Researcher: The target is a bacterial CRM domain-containing protein: MATEKKVHKYSEVLTSEQKAKLKGLAHHLKPVVQVGSQGFSETVGKEIALALEKHELIKIQLPGNSDADAKKSQEKELNDILPVHSHLVGRIGRSVILYFEKEPGDAKITLKSL

The starting antibody Fv, numbered sequentially along each chain, is: VH: QVQLQHSGGGLEQPGGSLRISCAASGFSFDPFEFSWVRQAPGKGLQWVSTIEQFKEKAHYADSVRGRFTVSRDTSKNMVYLQMNSLRVEDTALYYCVKEGKRLDFWGQGTLVTVSS VL: DIQMTQSPATLSVSPGETVTLSCRASQSIESSLAWYRHKAGQAPMILVSGASVLASGAPARFSGSGYGTEFTLTITSLQSEDFAVYYCLQYYDFPYTFGQGTKVEVK

Predicted complex (target, then binder):
């Protein structure tokens, strides 16, 4: 019997449970992209997109900031540059965890396997 | 800030060809998902085509399949729509749409007029 | 193809009112539904994606709801810039399809 390939529907938002499991998987990751004082340049955005496609779950380092309004602005700017089916999983200090959802046939990390 | 700049519109005869384009700047990914959406005079929005992120896989509305080709040049941050075998009903304002996590940033549109 | 049907076709209202627009899909699209506002002379603006997720930059007075085949967009305290045409879009399956639009006009 040939394996039937299921049409994959991508998540619009992650559940709290999914975020918690992804944070656990990301705990030991090192940041793969350092975002400098210049913010999200085209070069930085490309690095983030390629890392997401390659690794699916990554950690990036943002410039230090304790101001809640500046954090919101950073997250909005980040969301503007992410590929479709990408998710901001969480923030730990200056580190931000990102997840890119691929089709199951291409994915190393699937949300159902969490 | 993402910007999408259109070019290449104009007037063509039925059966003719035209290429329209959209330049992405500001905060562009080479491997973005892009769509073309059009609006004919007095009509609503119509999806035309999508080129998927990270791939050259493309999708088309039935009304344009086989006549239109969507493509991109990642080295130039350009998206193209090659329109062949044009028909009067292809007359519309054509928008390119960068589809990121939030599904769209829209260009200003370029007018394509097909008439004899 | 998935057909998207919007209602009403036209809505005449005064500034400050709360309005609800409807969009129906011919088959389940789960939550793969976006709402757009299209003002004459401007590019469309996304308001909501995923049926209920307010888009970045969209005013807080907009909210979306629905799952499956029935969807609504609610505009509280309608502002002058909200007199426009509104479209729903399903992106569940190709070909993507828009509804025919709801025109919101001043009474």
């Amino acid at each position: 019997m040939a394996t039937e390939k299921k049409v994959h529907k991508y998540s619009e938002v992650l559940t709290s449970e999914q975020k918690a499991k992804l944070k656990g998987l990301a705990h030991h990751l090192k940041p793969v992209v350092q975002v400098g004082s210049q913010g999200f340049s085209e070069t930085v955005g490309k690095e983030i997109a390629l890392a997401l496609e390659k690794h699916e779950l990554i950690k990036i380092q943002l410039p230090g900031n304790s101001d809640a309004d500046a954090k919101k602005s950073q997250e909005k700017e980040l969301n503007d540059i992410l590929p479709v089916h990408s998710h901001l999983v969480g923030r730990i200090g200056r580190s931000v965890i990102l997840y890119f959802e691929k089709e199951p046939g291409d994915a190393k990390i699937t949300l159902k396997s969490l | 800030q993402v910007q999408l700049q259109h070019s290449g519109g104009g007037l063509e005869q039925p059966g003719g060809s035209l290429r329209i384009s959209c330049a992405a700047s500001g905060f562009s990914f080479d491997p973005f998902e892009f769509s073309w959406v059009r609006q004919a005079p007095g009509k609503g929005l119509q999806w035309v085509s999508t080129i998927e992120q990270f791939k050259e896989k493309a999708h088309y509305a039935d009304s344009v399949r086989g006549r239109f080709t969507v493509s991109r040049d990642t080295s130039k941050n350009m998206v193209y729509l090659q329109m062949n075998s044009l028909r009067v009903e292809d007359t519309a304002l054509y928008y390119c749409v960068k589809e990121g996590k939030r599904l769209d940033f829209w260009g200003q549109g370029t007018l394509v007029t097909v008439s004899s | 193809d998935i057909q998207m049907t919007q209602s009403p076709a036209t809505l005449s209202v005064s500034p400050g009112e709360t309005v609800t627009l409807s969009c129906r899909a011919s088959q389940s699209i789960e939550s793969s539904l976006a709402w757009y506002r299209h003002k004459a002379g401007q590019a469309p603006m996304i308001l909501v994606s995923g049926a209920s997720v307010l888009a970045s930059g969209a005013p807080a007075r907009f909210s979306g709801s629905g799952y499956g085949t029935e969807f609504t967009l609610t505009i509280t305290s309608l502002q002058s810039e909200d007199f426009a045409v509104y479209y729903c879009l399903q992106y569940y399956d190709f070909p993507y399809t828009f509804g025919q639009g709801t025109k919101v006009e001043v009474k």

Modeller: Every structure and every verdict on binding here comes from prediction, not measurement.

Researcher: The first round makes heavy S28A and E99L, where the old residues graze target E42 and V84, respectively. What happens?

Modeller: Predicted affinity rises, and both edits are kept. Heavy A28 rests against target K46, while heavy L99 still grazes target V84. Either the new packing or the removed charge may help.

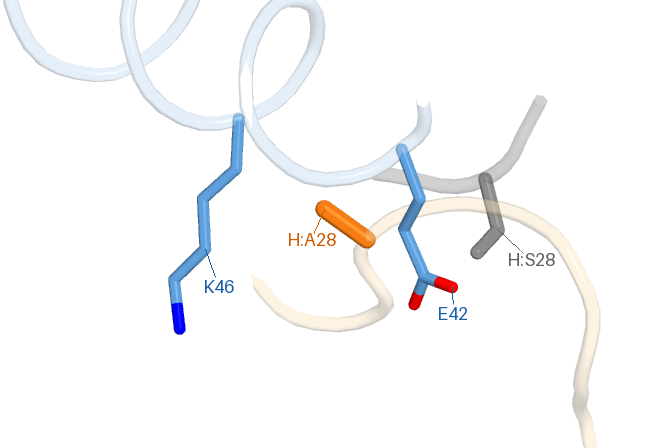
Heavy S28A near target E42 and K46, with the old side chain gray, the new orange and the target blue. Dashes in these pictures mark polar contacts in a single prediction; some don't hold up in repeat predictions, and the text doesn't count them.

Researcher: Next are light E30L and P95L. The glutamate forms a salt bridge with target K9; the proline has no lasting contact.

Modeller: This scores below the best design so far. Light L30 still meets target K9 but cannot pair with its charge, a likely cost. Light L95 stays out of contact, though it could alter its loop.

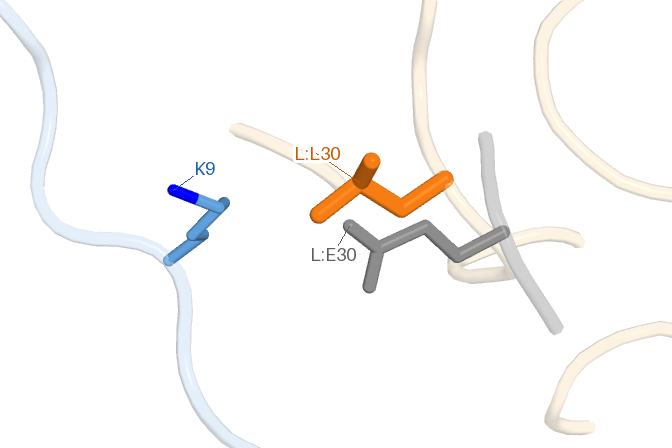
Light E30L beside target K9.

Researcher: What about light S32V and Y91G? The serine brushes target E12, while the tyrosine lies against it and hydrogen-bonds to it.

Modeller: Predicted affinity falls, and no reliable pose emerges. Glycine offers neither ring nor hydroxyl, which probably matters, though valine may contribute.

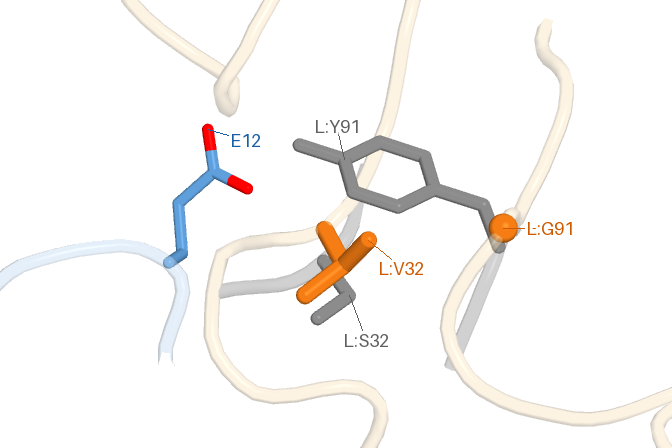
Light Y91G and S32V around target E12.

Researcher: Heavy F32Y changes a ring touching target I81 and P83, and light S32R replaces that serine by target E12.

Modeller: Predicted affinity holds about level, so neither is kept. Heavy Y32 hydrogen-bonds to target I81's backbone; light R32 bonds to target Y10's backbone and pairs with target E12. The cost of stripping water from these polar groups may cancel their gains.

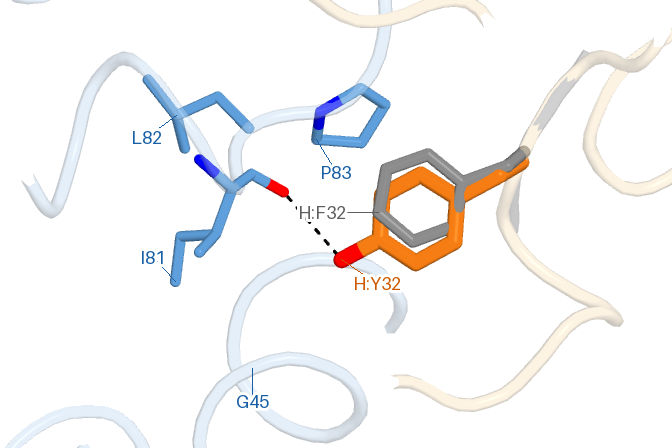
Heavy F32Y with target G45, I81, L82 and P83.

Researcher: And heavy R102L with light S56H? The arginine leans on target N79, and the serine hydrogen-bonds to target D80.

Modeller: They are predicted to impair binding severely. No dependable pose results, but both may disrupt polar partnerships along this target helix.

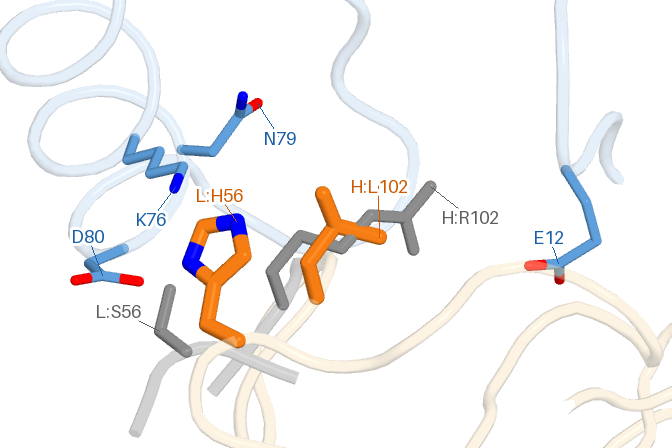
Light S56H and heavy R102L near target N79 and D80.

Researcher: Heavy F32G and F54S replace two rings, the first against target I81 and P83, the second against target A49, E53 and F100.

Modeller: Predicted affinity falls sharply. The new contacts are uncertain, but such small residues probably leave hydrophobic surface uncovered.

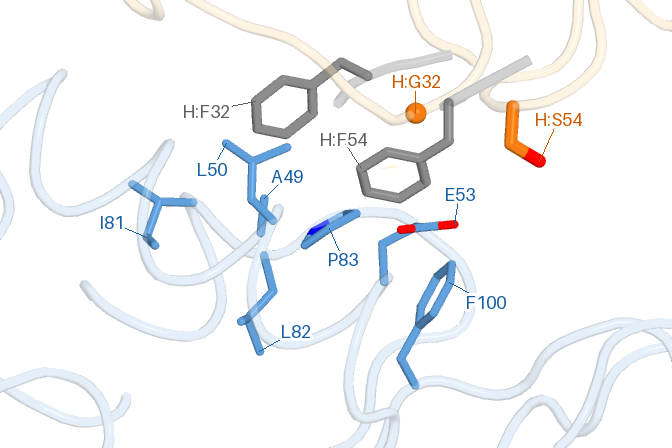
Heavy F54S and F32G overlaid on the earlier pose, with target A49, E53, I81, P83 and F100.

Researcher: What of heavy G26P and K101E? The glycine skims target E42. The lysine lies along target L82 and S86, hydrogen-bonding to both backbones.

Modeller: The pair scores far below the best design so far, without a trustworthy pose. Glutamate's side chain cannot donate lysine's hydrogen bond, and proline may strain its loop.

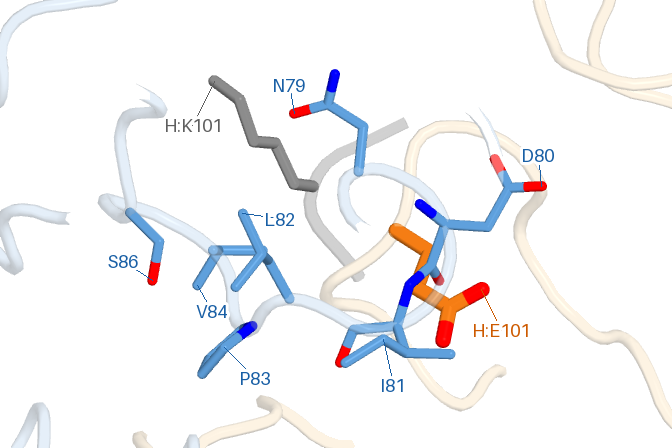
Heavy K101E overlaid on the earlier pose, near target L82 and S86.

Researcher: Heavy F27L and light G50N alter residues that only brush target E42 and E12, respectively.

Modeller: Predicted affinity falls steeply, leaving the pose unresolved. Those faint contacts don't explain it; loop shape might.

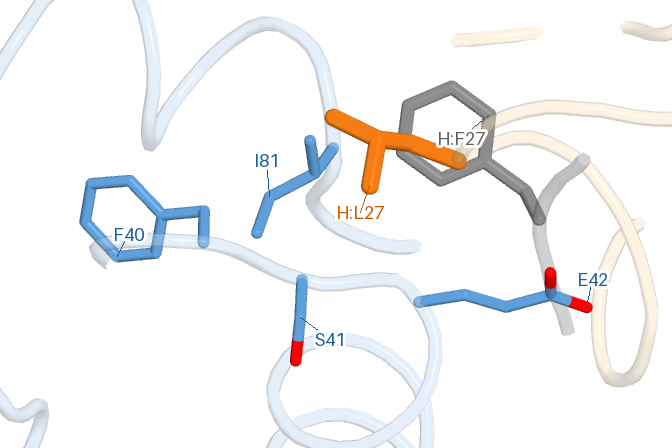
Heavy F27L near target F40, S41, E42 and I81.

Researcher: Heavy R102K revisits the arginine on target N79, alongside light F94M, which replaces a ring with no stable target contact.

Modeller: These are predicted to impair binding, and placement is uncertain. Positive charge alone may not substitute for arginine, or the ring may support the antibody's own structure.

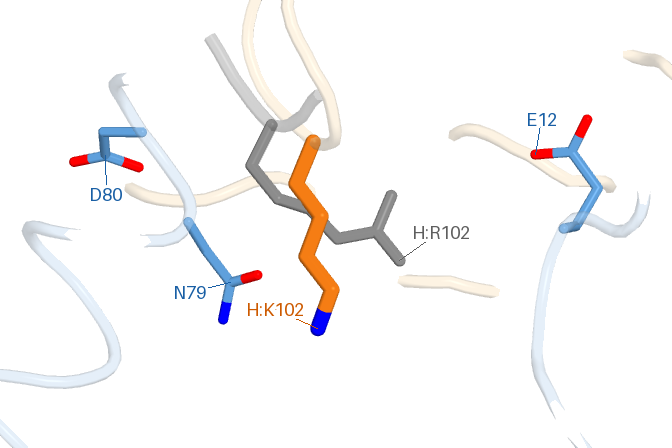
Heavy R102K with target E12, N79 and D80.

Researcher: How do heavy F27S and light G50Y fare, back at those faint contacts with target E42 and E12?

Modeller: They score below the best design so far, with no clear pose. The original residues may shape their loops, but the two positions change together both times, so their effects are inseparable.

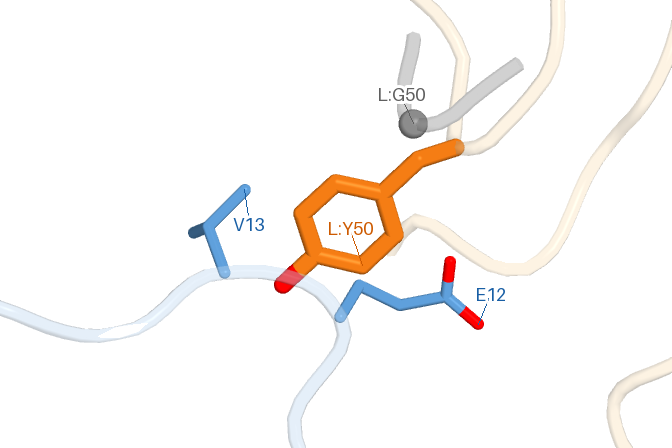
Light G50Y beside target E12 and V13.

Researcher: Heavy K101Y replaces the lysine on target L82 and S86; light Y92E replaces a tyrosine that touches and hydrogen-bonds to target K9.

Modeller: There is a large fall in predicted affinity, and no settled pose. A ring may fit the lysine's site poorly, while glutamate may sacrifice packing against target K9.

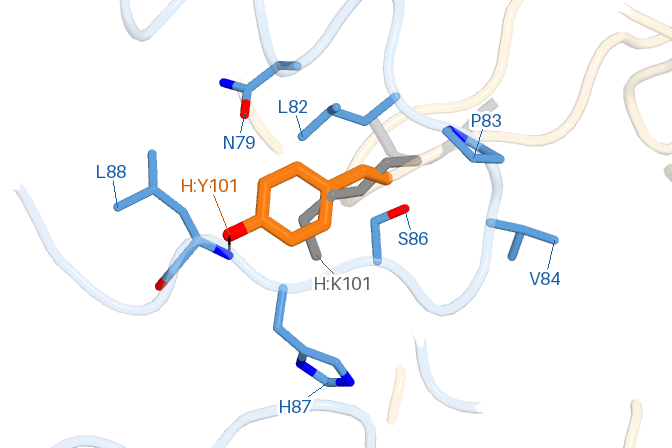
Heavy K101Y near target L82, S86 and H87.

Researcher: Now heavy G26W and Q53F. The glycine grazes target E42; the glutamine touches target F100 and hydrogen-bonds to target V84's backbone.

Modeller: This scores far below the best design so far, and its contacts are unclear. Phenylalanine cannot make that hydrogen bond, and tryptophan may crowd its loop.

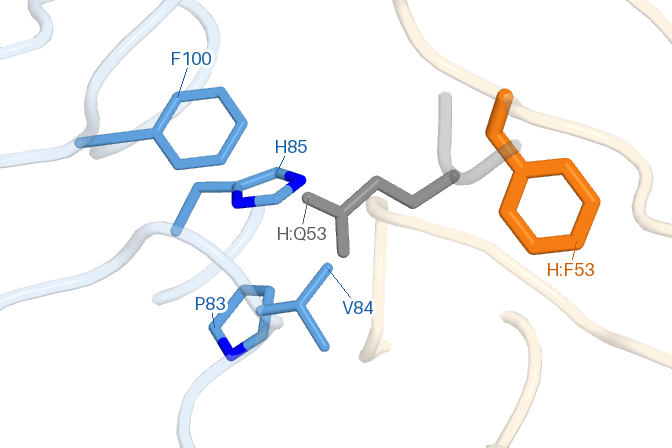
Heavy Q53F overlaid on the earlier pose, near target V84 and F100.

Researcher: What if heavy Q53F and K101E come together, changing the residues bonded to the target backbone at V84, L82 and S86?

Modeller: Predicted affinity falls heavily, with no convincing pose. This stretch of backbone seems to want hydrogen-bond donors, though neither edit appears alone.

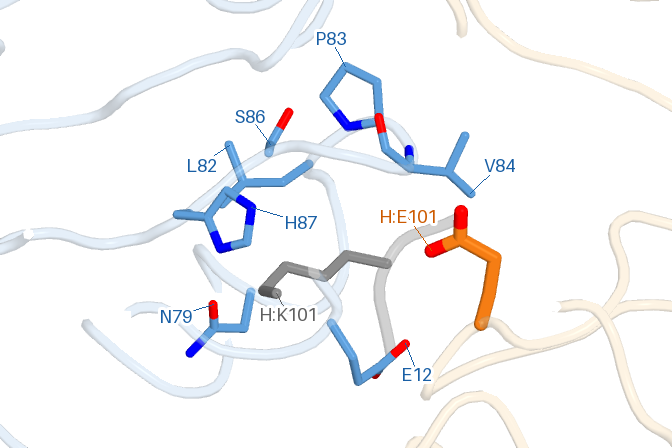
Heavy K101E overlaid on the earlier pose, with target E12, L82, V84 and S86.

Researcher: This round makes only heavy L103S. The leucine sits against target D80.

Modeller: It is predicted to improve binding and carries forward. The serine only grazes target D80, while heavy K101 gains a hydrogen bond to target E12's backbone. A polar residue probably suits the neighbouring acid better than a greasy one.

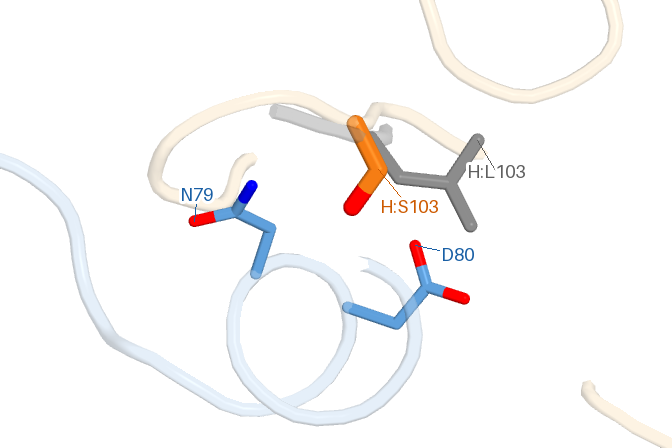
Heavy L103S beside target N79 and D80.

Researcher: And heavy P31V with light S31A? The proline contacts target A49, and the serine skims target E12.

Modeller: Predicted affinity rises, so both stay. Heavy V31 covers target A49 and L50, plausibly extending hydrophobic packing, while light A31 still skims target E12. Target K9 also gains a salt bridge with light D93 and loses its hydrogen bond with light Y92.

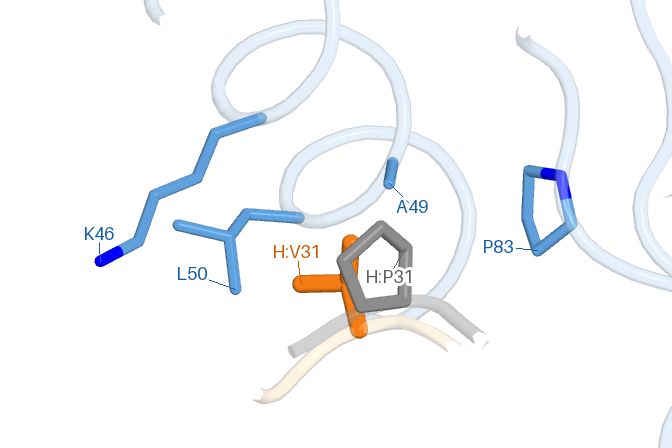
Heavy P31V with target K46, A49, L50 and P83.

Researcher: Heavy E33A changes an acid against target V84, and light D93E lengthens the one paired with target K9.

Modeller: The variant scores above the best design so far and replaces it. Heavy A33 scarcely reaches target V84, and light E93 keeps the salt bridge. Removing charge beside a hydrophobic residue may help, as may the longer reach.

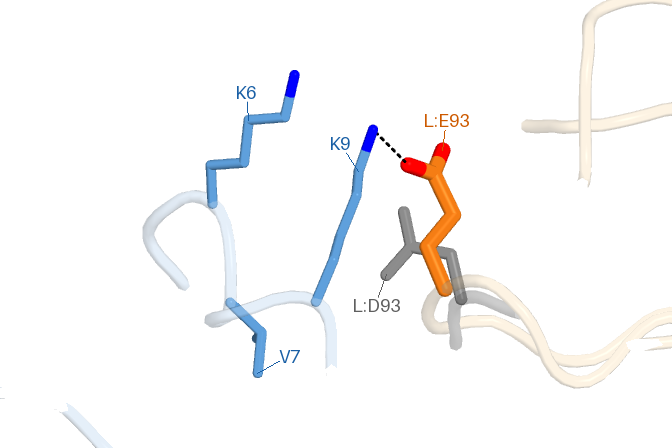
Light D93E near target K6, V7 and K9.

Researcher: What about heavy S103R? That serine now hydrogen-bonds to target D80's backbone.

Modeller: Predicted affinity is essentially unchanged, so serine remains. Arginine merely brushes target D80, suggesting that polarity matters more here than size.

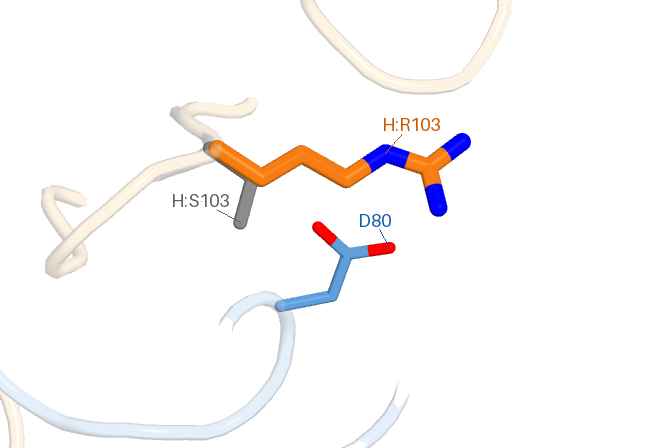
Heavy S103R beside target D80.

Researcher: Heavy F54N and K55R change the ring on target A49, E53 and F100, and the lysine bridging to target E103 and D106.

Modeller: They are predicted to impair binding greatly. Heavy N54 hydrogen-bonds to target D106, heavy R55 has no lasting contact, and heavy D30 loses its salt bridge to target K46. New contacts elsewhere, including heavy E52 with target Y10, apparently cannot offset the lost packing and charge pairs.

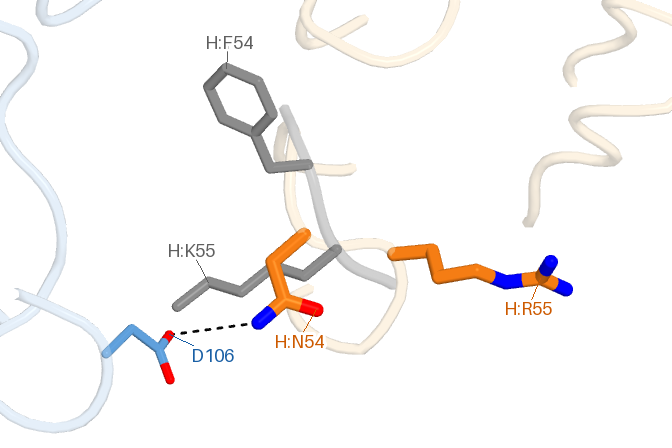
Heavy F54N and K55R near target D106, with the old binder overlaid on the new pose.

Researcher: Which design is best overall?

Modeller: The one carrying heavy S28A, P31V, E33A, E99L and L103S with light S31A and D93E. It scores far above the start, with a confidently predicted interface: VH: QVQLQHSGGGLEQPGGSLRISCAASGFAFDVFAFSWVRQAPGKGLQWVSTIEQFKEKAHYADSVRGRFTVSRDTSKNMVYLQMNSLRVEDTALYYCVKLGKRSDFWGQGTLVTVSS VL: DIQMTQSPATLSVSPGETVTLSCRASQSIEASLAWYRHKAGQAPMILVSGASVLASGAPARFSGSGYGTEFTLTITSLQSEDFAVYYCLQYYEFPYTFGQGTKVEVK

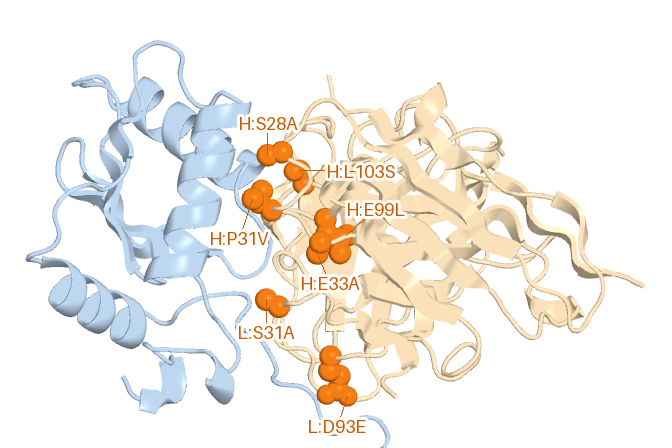
The final complex, target pale blue and binder pale orange, with changed side chains as orange spheres.

Researcher: What does this target want from a binder?

Modeller: The predictions favor hydrophobic side chains at heavy V31, F32 and F54, covering target A49, L50, P83 and F100, and hydrogen-bond donors at heavy Q53 and K101 for the backbone around target V84 and S86.

Around these, they favor complementary charges: heavy D30 for target K46, heavy K55 and K57 for target E103, heavy R102 for target E12, and acids at light 30 and 93 near target K9. Light Y91 and S56 supply hydrogen bonds to target E12 and D80, and heavy 103 does better polar.

They disfavor shrinking the contacting rings, replacing those donors, or disturbing heavy G26, heavy F27 and light G50. Because most edits come in pairs, only the preference at heavy 103 is isolated.